# Mutating a nanobody against a Paenibacillus HEPN domain protein

The nanobody covers a largely helical surface of a HEPN domain-containing protein from Paenibacillus, where aromatic and aliphatic side chains lie beside positively charged ones. Every structure here is predicted, and each verdict on binding comes from scoring those models, not from experiment.

Target sequence: MVEIKERLLVLKMHEDVCYSICLYMLQCETMACEAAKAALYNLMKCDSFFVEDSHTKSILLRKESMKCALQLVKLKS

Starting nanobody: QVQLVESGGGLVQAGGSLRLSCAASGSISDLAISGWYRQAPGKQRELVAAILGEGIPGYADSVKGRFTLSRDNAKNTVYLQMNSLKPEDTAVYYCNVFDGRLYWGQGTQVTVSS

The two are predicted to dock like this:
């Protein structure tokens, strides 16, 4: 199991991409920030994310970012 | 640098169908998010559909069940099949790709008459 300190460092490396995806999809900085926080929170709890290779991490990050952004699009409407 | 060219827009009666194409000038990464946005006069640009690589597409609620996003990797092309069109679907439709940089097409007009 990857320790919390290491998990936070890994997630910090991916924050900008996560936010960029959410901003692109939501076109709203406030909502993008909310969706990005939700995505990073969910990934923090996903043990398998932290042991995957770099390519798989990138896919999982992008999938989670899109999912959280789409959930907020539904609430916006 | 990736250039995106949309085609397939036009005028169609309500209930009709159109298929939009977005051809990319170069390879699109399997980590890229490809999608379609639309902007009606006086409104903000809104998400229609998006897909990560060759994954499962996501759709806005307003188009779910009527629109289908697909990708042809051999042609570096993303399609939006639009069925059961309504007048409220009238907009300029923009293709985009995000792979660290955001690329937009110039847009194609879709007009749905009642």
């Amino acid at each position: 199991m990857v320790e919390i300190k290491e998990r936070l460092l890994v997630l910090k490396m991916h924050e900008d991409v996560c936010y960029s995806i959410c901003l692109y999809m939501l076109q709203c900085e406030t909502m993008a920030c909310e969706a990005a926080k939700a995505a990073l929170y969910n990934l923090m709890k996903c043990d398998s994310f932290f042991v995957e290779d770099s390519h798989t991490k990138s896919i999982l990050l992008r999938k989670e970012s899109m999912k959280c952004a789409l959930q907020l699009v539904k609430l916006k409407s | 640098q990736v250039q995106l060219v949309e085609s397939g827009g036009g005028l169609v009666q309500a209930g009709g169908s159109l298929r939009l194409s977005c051809a990319a000038s170069g390879s699109i990464s399997d980590l890229a998010i490809s999608g379609w946005y639309r902007q009606a006069p006086g409104k903000q640009r809104e998400l229609v559909a998006a897909i990560l690589g060759e994954g499962i597409p996501g759709y806005a609620d307003s188009v779910k069940g009527r629109f289908t996003l697909s990708r042809d990797n051999a042609k570096n092309t993303v399609y939006l099949q639009m069925n059961s069109l309504k007048p409220e679907d009238t907009a300029v439709y923009y293709c985009n790709v995000f792979d660290g940089r955001l690329y937009w097409g110039q847009g194609t007009q879709v007009t749905v008459s009642s």

Numbering runs sequentially along each chain, not by an antibody scheme. Each mutant is built on the running best and compared with it.

## L31->T/I51->W/F98->Q

What comes of changing all three binding loops at once? The mutant performs about equally in silico, so the starting design stays. CDR1's L31 lay against target H55, S58, I59 and R62, whereas T31 has no steady contact, and neither has W51 in CDR2. In CDR3, Q98 trades phenylalanine's packing on target S20 and I21 for a hydrogen bond to the S20 backbone and contact with Y24. The pose shifts, and gains perhaps offset losses.

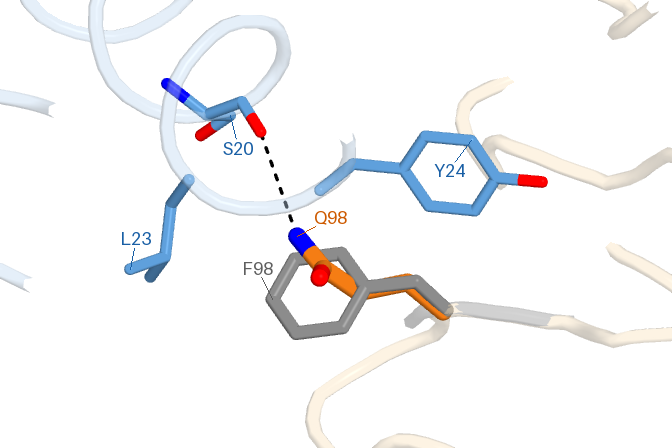
F98->Q near target S20, L23 and Y24, with the old binder laid onto the new pose (old side chain gray, new orange, target blue). Throughout, dashed lines are the polar contacts of just the one model drawn; the text goes by what most predictions agree on, which may be fewer bonds.

## I33->G/N96->L

How do a glycine in CDR1 and a leucine in CDR3 fare? They underperform in silico, with no reliable pose. I33 rested on target I21, Y24 and M66, and N96 hydrogen-bonded to Y24. Glycine has no side chain to pack and leucine's cannot hydrogen-bond, so either loss could matter.

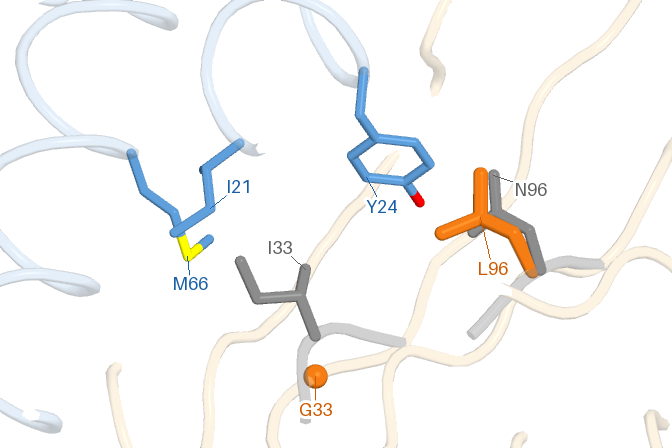
I33->G/N96->L overlaid on the earlier pose, by target I21, Y24 and M66.

## P57->A

What does replacing a CDR2 proline do? The mutant outperforms in silico and becomes the running best. Neither residue holds a steady target contact, but the neighboring binder I56 now packs against target K63. Removing proline's backbone constraint may let the loop settle closer.

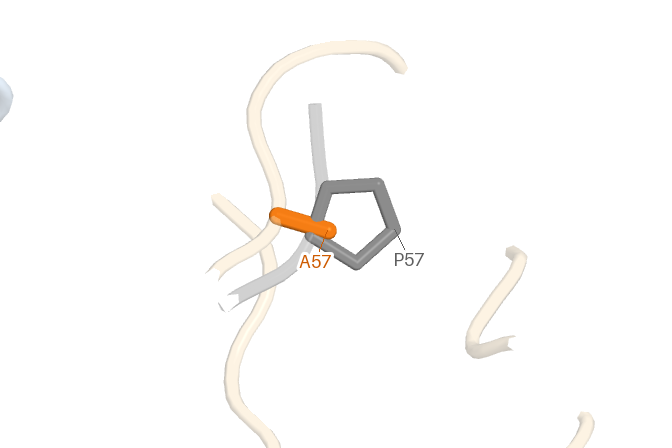
P57->A, with no target residue near enough to draw.

## I33->E/S34->L/G35->D

Can the end of CDR1 take two acids and a leucine? This mutant underperforms by a wide margin in silico and has no dependable pose. I33 covered target I21, Y24 and M66, while S34 and G35 grazed Y24. Burying carboxylates against that largely nonpolar patch is probably costly.

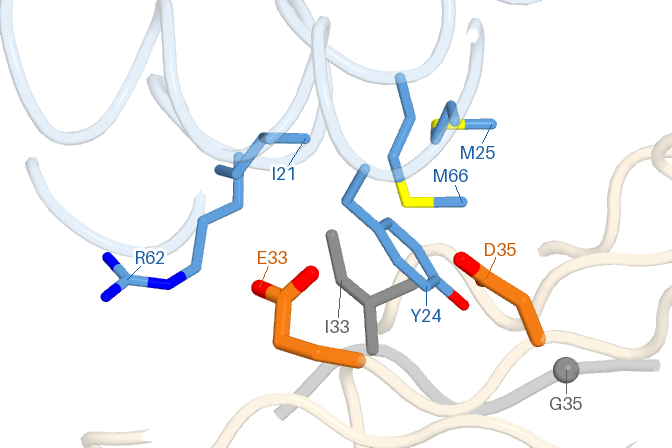
I33->E and G35->D on the earlier pose, with target I21, Y24, M25, R62 and M66.

## G35->E/G58->L/F98->D

What if two glycines gain side chains and position 98 turns acidic? The result underperforms badly in silico, without a trustworthy pose. G35 skimmed target Y24, G58 skimmed L70, and F98 covered S20, I21 and Y24. Crowding and buried charge are both plausible causes.

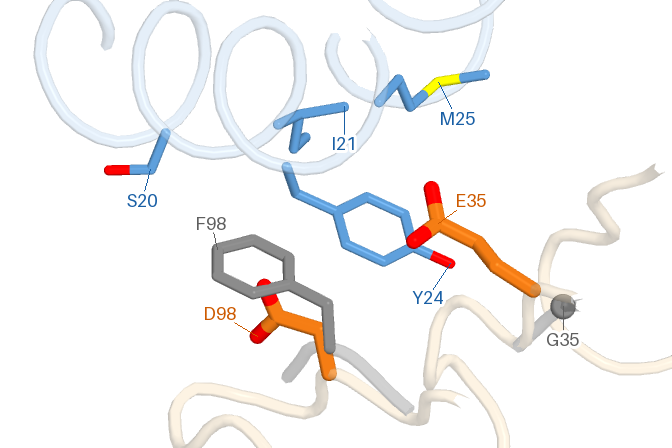
F98->D and G35->E on the earlier pose, near target S20, I21, Y24 and M25.

## S34->M/D99->N

How does a CDR1 methionine do with one acid fewer in CDR3? The pair outperforms in silico and is carried forward. M34 only brushes target Y24, as serine did, and N99 just reaches target R62, where aspartate had no steady contact. Such light touches do not explain the gain.

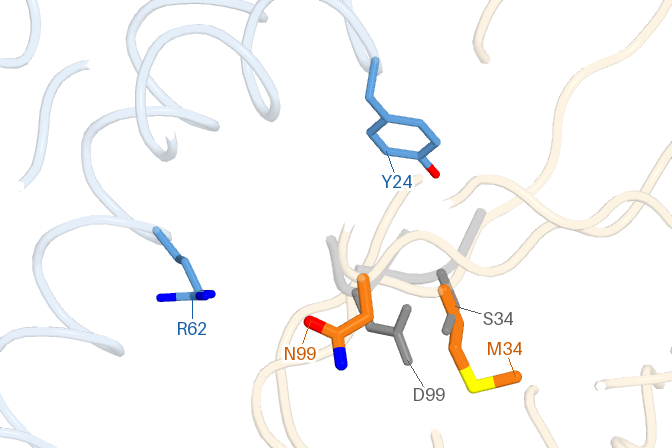
S34->M/D99->N beside target Y24 and R62.

## L52->I/G58->M

What follows from an isoleucine and a methionine in CDR2? In silico, the mutant underperforms heavily. L52 met target R62, K63 and M66, whereas I52 meets I59 and R62. M58 spreads over target K63, M66, K67 and L70, and binder D61 gains a salt bridge to target K74. The added contacts do not rescue it, possibly because the new shapes seat the loop less well.

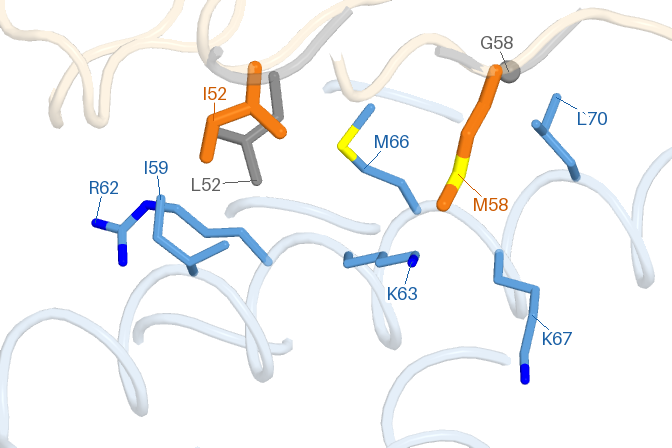
L52->I/G58->M among target I59, R62, K63, M66, K67 and L70.

## E54->D/F98->K/L102->P

How does a shorter CDR2 acid combine with lysine and proline in CDR3? The combination underperforms sharply in silico. D54 forms a salt bridge with target R62 that glutamate lacked. K98 keeps phenylalanine's contacts with target S20 and Y24 but not I21, and P102 gives up leucine's packing on Y24. Binder L31 also leaves target H55, S58 and I59, though new hydrogen bonds form elsewhere.

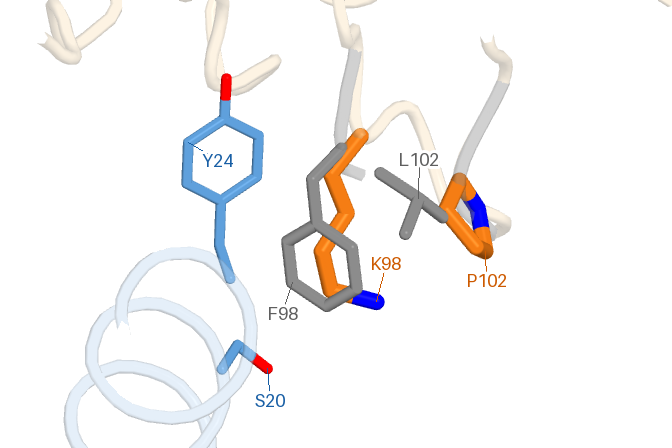
F98->K and L102->P by target S20 and Y24, with the old binder laid onto the new pose.

## E54->D/N96->H/F98->K

And if D54 and K98 come with a histidine at 96 instead? This mutant outperforms in silico, and all three mutations are kept. H96 packs and hydrogen-bonds at target Y24, as asparagine did, and adds a hydrogen bond to target Q27. As in the previous mutant, D54 pairs with target R62, L31 lets go, and binder G35, Y37 and A50 gain contacts around target Y24 and Q27. The difference therefore lies in gaining H96, keeping L102, or both.

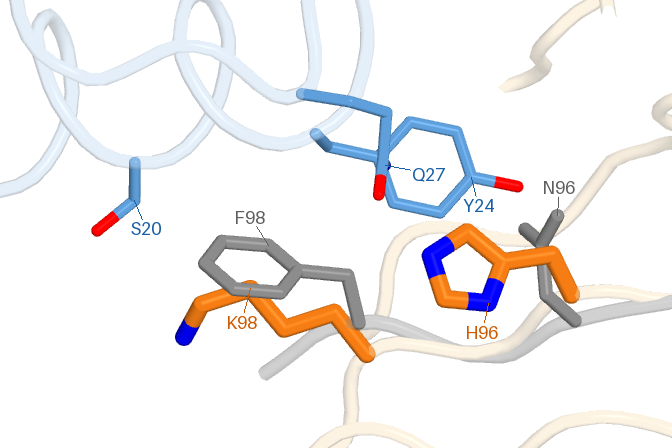
F98->K and N96->H by target S20, Y24 and Q27, with the old binder laid onto the new pose.

## G35->W/G58->Y/Y59->T

Is there room for aromatic rings at 35 and 58, with threonine at 59? The mutant underperforms greatly in silico, and its pose is uncertain. G35 made a backbone hydrogen bond with target Y24, G58 grazed target M66 and L70, and Y59 grazed L70. Large rings probably obstruct so close an approach.

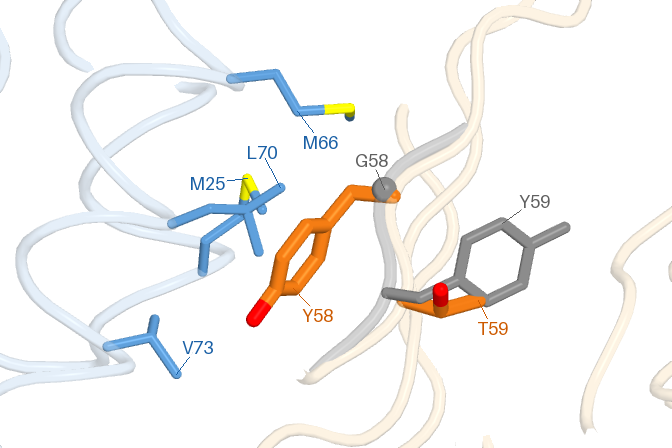
G58->Y and Y59->T on the earlier pose, near target M25, M66, L70 and V73.

## D54->R/A57->S

What happens when the charge at 54 is reversed and 57 becomes serine? The mutant underperforms by far in silico. The salt bridge to target R62 disappears, and R54, likely repelled, finds no steady partner. S57 skims target M66 as alanine did. Binder L31 returns to target H55, while G35 and A50 lose their hold on target Y24.

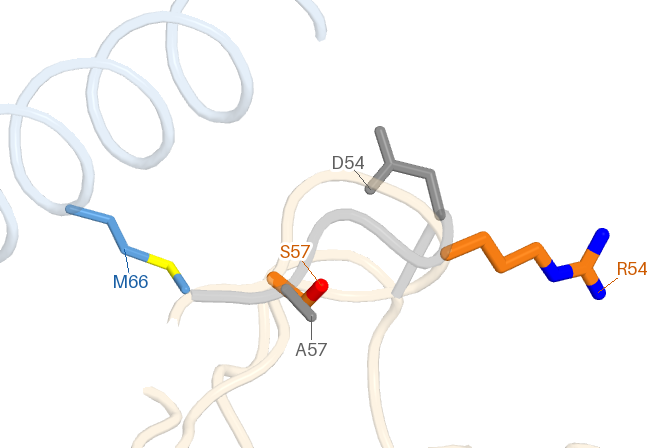
D54->R/A57->S near target M66, with the old binder laid onto the new pose.

## I28->L/L102->P

What about two positions that now make no steady target contact? Their mutant outperforms in silico and becomes the running best. Neither L28 nor P102 gains a contact, and binder Y37 loses its hydrogen bond to target Q27, so the contacts leave the improvement unexplained. Proline at 102 is evidently acceptable here, where leucine had already left target Y24.

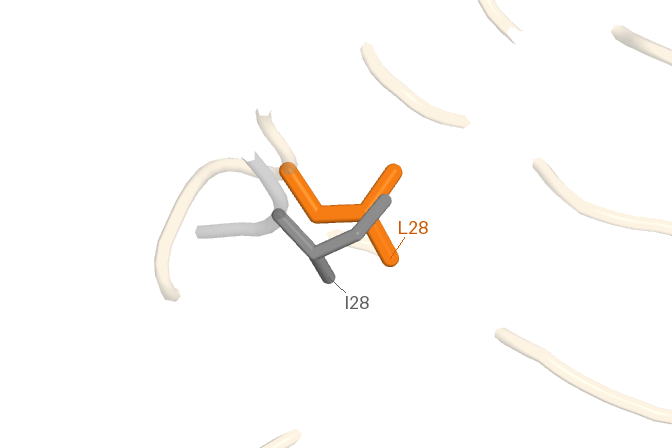
I28->L, with no target residue within drawing distance.

## I33->D/L52->T

Can smaller polar residues replace these two aliphatic ones? They underperform severely in silico, and no convincing pose emerges. I33 lay on target I21 and Y24, and L52 on I21, R62 and M66. Aspartate and threonine would probably cover this greasy patch poorly.

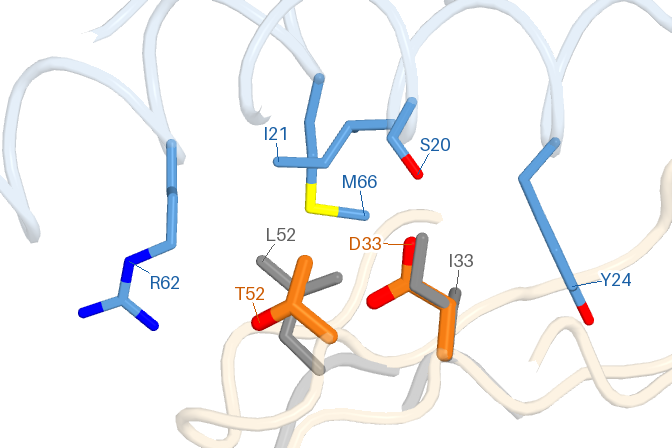
L52->T and I33->D on the earlier pose, with target S20, I21, Y24, R62 and M66.

## L31->G/H96->N

How does the design respond to glycine at 31 and asparagine back at 96? It underperforms strongly in silico. Position 31 has no steady contact either way, and N96 reproduces histidine's contacts with target Y24 and Q27, so the contacts offer no explanation.

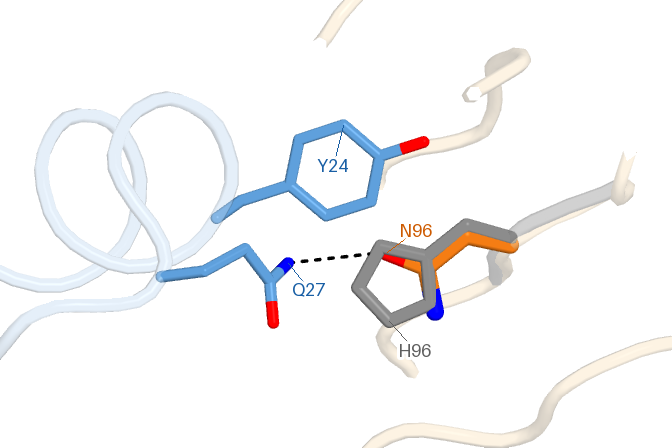
H96->N beside target Y24 and Q27.

## M34->S/K98->L

What does restoring serine at 34 do alongside leucine at 98? The mutant underperforms in silico. S34 makes a backbone hydrogen bond with target Y24, which methionine only brushed, and L98 adds target S20 to lysine's packing on Y24. These apparent gains leave the decline unexplained.

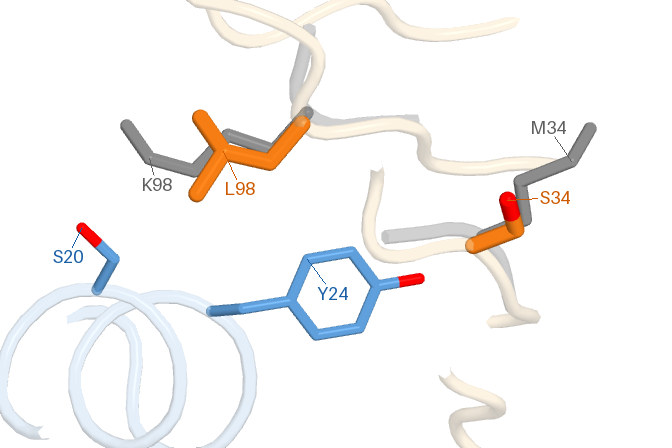
K98->L and M34->S near target S20 and Y24.

## A57->T/H96->N

How does threonine at 57 pair with asparagine at 96? In silico the pair underperforms by a long way, with no reliable pose. A57 only skimmed target M66, whereas H96 engaged target Y24 and Q27. Suspicion falls on the histidine's loss, though threonine may contribute.

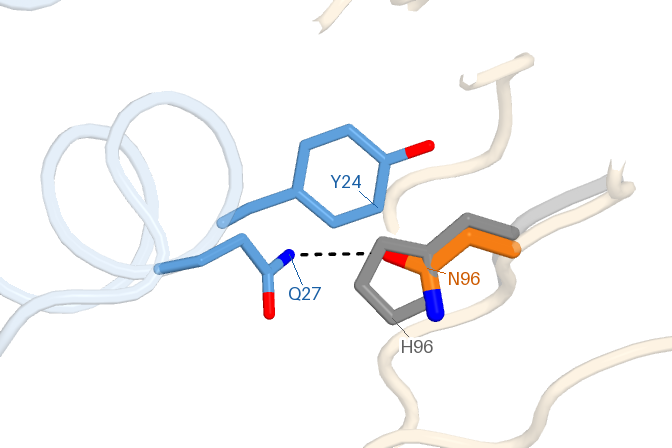
H96->N with target Y24 and Q27.

## G35->A/L52->K/Y59->F

What do alanine, lysine and phenylalanine bring to these sites? The mutant underperforms drastically in silico and cannot be placed with confidence. Lysine would put a positive charge where L52 packed on target I21, R62 and M66. Alanine may crowd G35's backbone hydrogen bond with target Y24, while Y59 had merely grazed target L70.

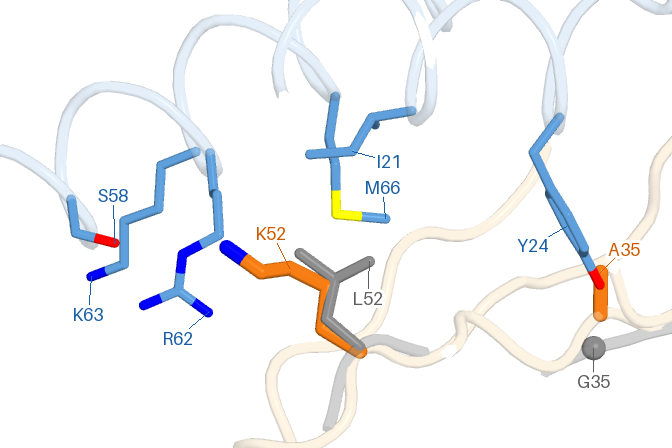
L52->K and G35->A on the earlier pose, amid target I21, Y24, S58, R62, K63 and M66.

## H96->N

What does asparagine at 96 do alone? It underperforms steeply in silico and leaves no dependable pose. This isolates H96 as important in this background, and could account for both earlier mutants that reverted it. Its ring probably fits against target Y24, while bonding to Q27, better than a small amide can.

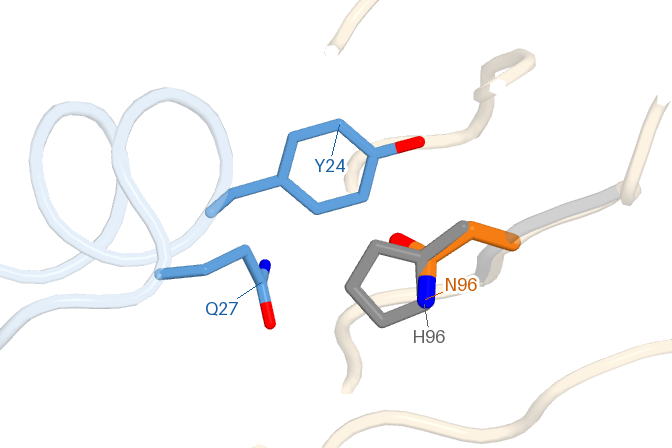
H96->N on the earlier pose, next to target Y24 and Q27.

## The overall best design

The best design carries I28->L/S34->M/E54->D/P57->A/N96->H/F98->K/D99->N/L102->P. It far outperforms the start in silico, with a confidently predicted interface.

Final nanobody: QVQLVESGGGLVQAGGSLRLSCAASGSLSDLAIMGWYRQAPGKQRELVAAILGDGIAGYADSVKGRFTLSRDNAKNTVYLQMNSLKPEDTAVYYCHVKNGRPYWGQGTQVTVSS

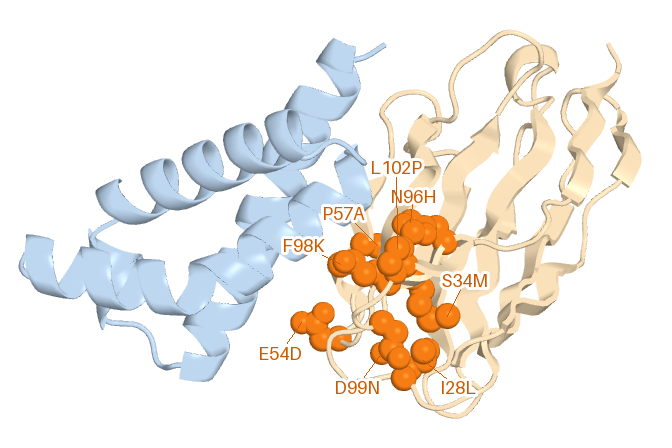
The final complex, target pale blue and binder pale orange, with side chains that differ from the start as orange spheres.

## What this target wants

The predictions favor a binder that surrounds target Y24, using I33, G35, Y37, A50, H96 and K98. Histidine at 96, which also bonds to target Q27, is the best-supported choice. Aliphatic I33 and L52 cover target I21, L52 extends to R62 and M66, and I56, with alanine rather than proline beside it, packs on target I59 and K63. Acidic D54 and D61 pair with target R62 and K74, while framework L47 and W104 rest on target M25 and Q27.

The models disfavor asparagine at 96 in the final setting. On evidence from combined mutations only, they also disfavor charged or small residues at 33 and 52, any side chain at 35, bulk at 58 and positive charge at 54. Extra contacts alone do not ensure better predicted binding.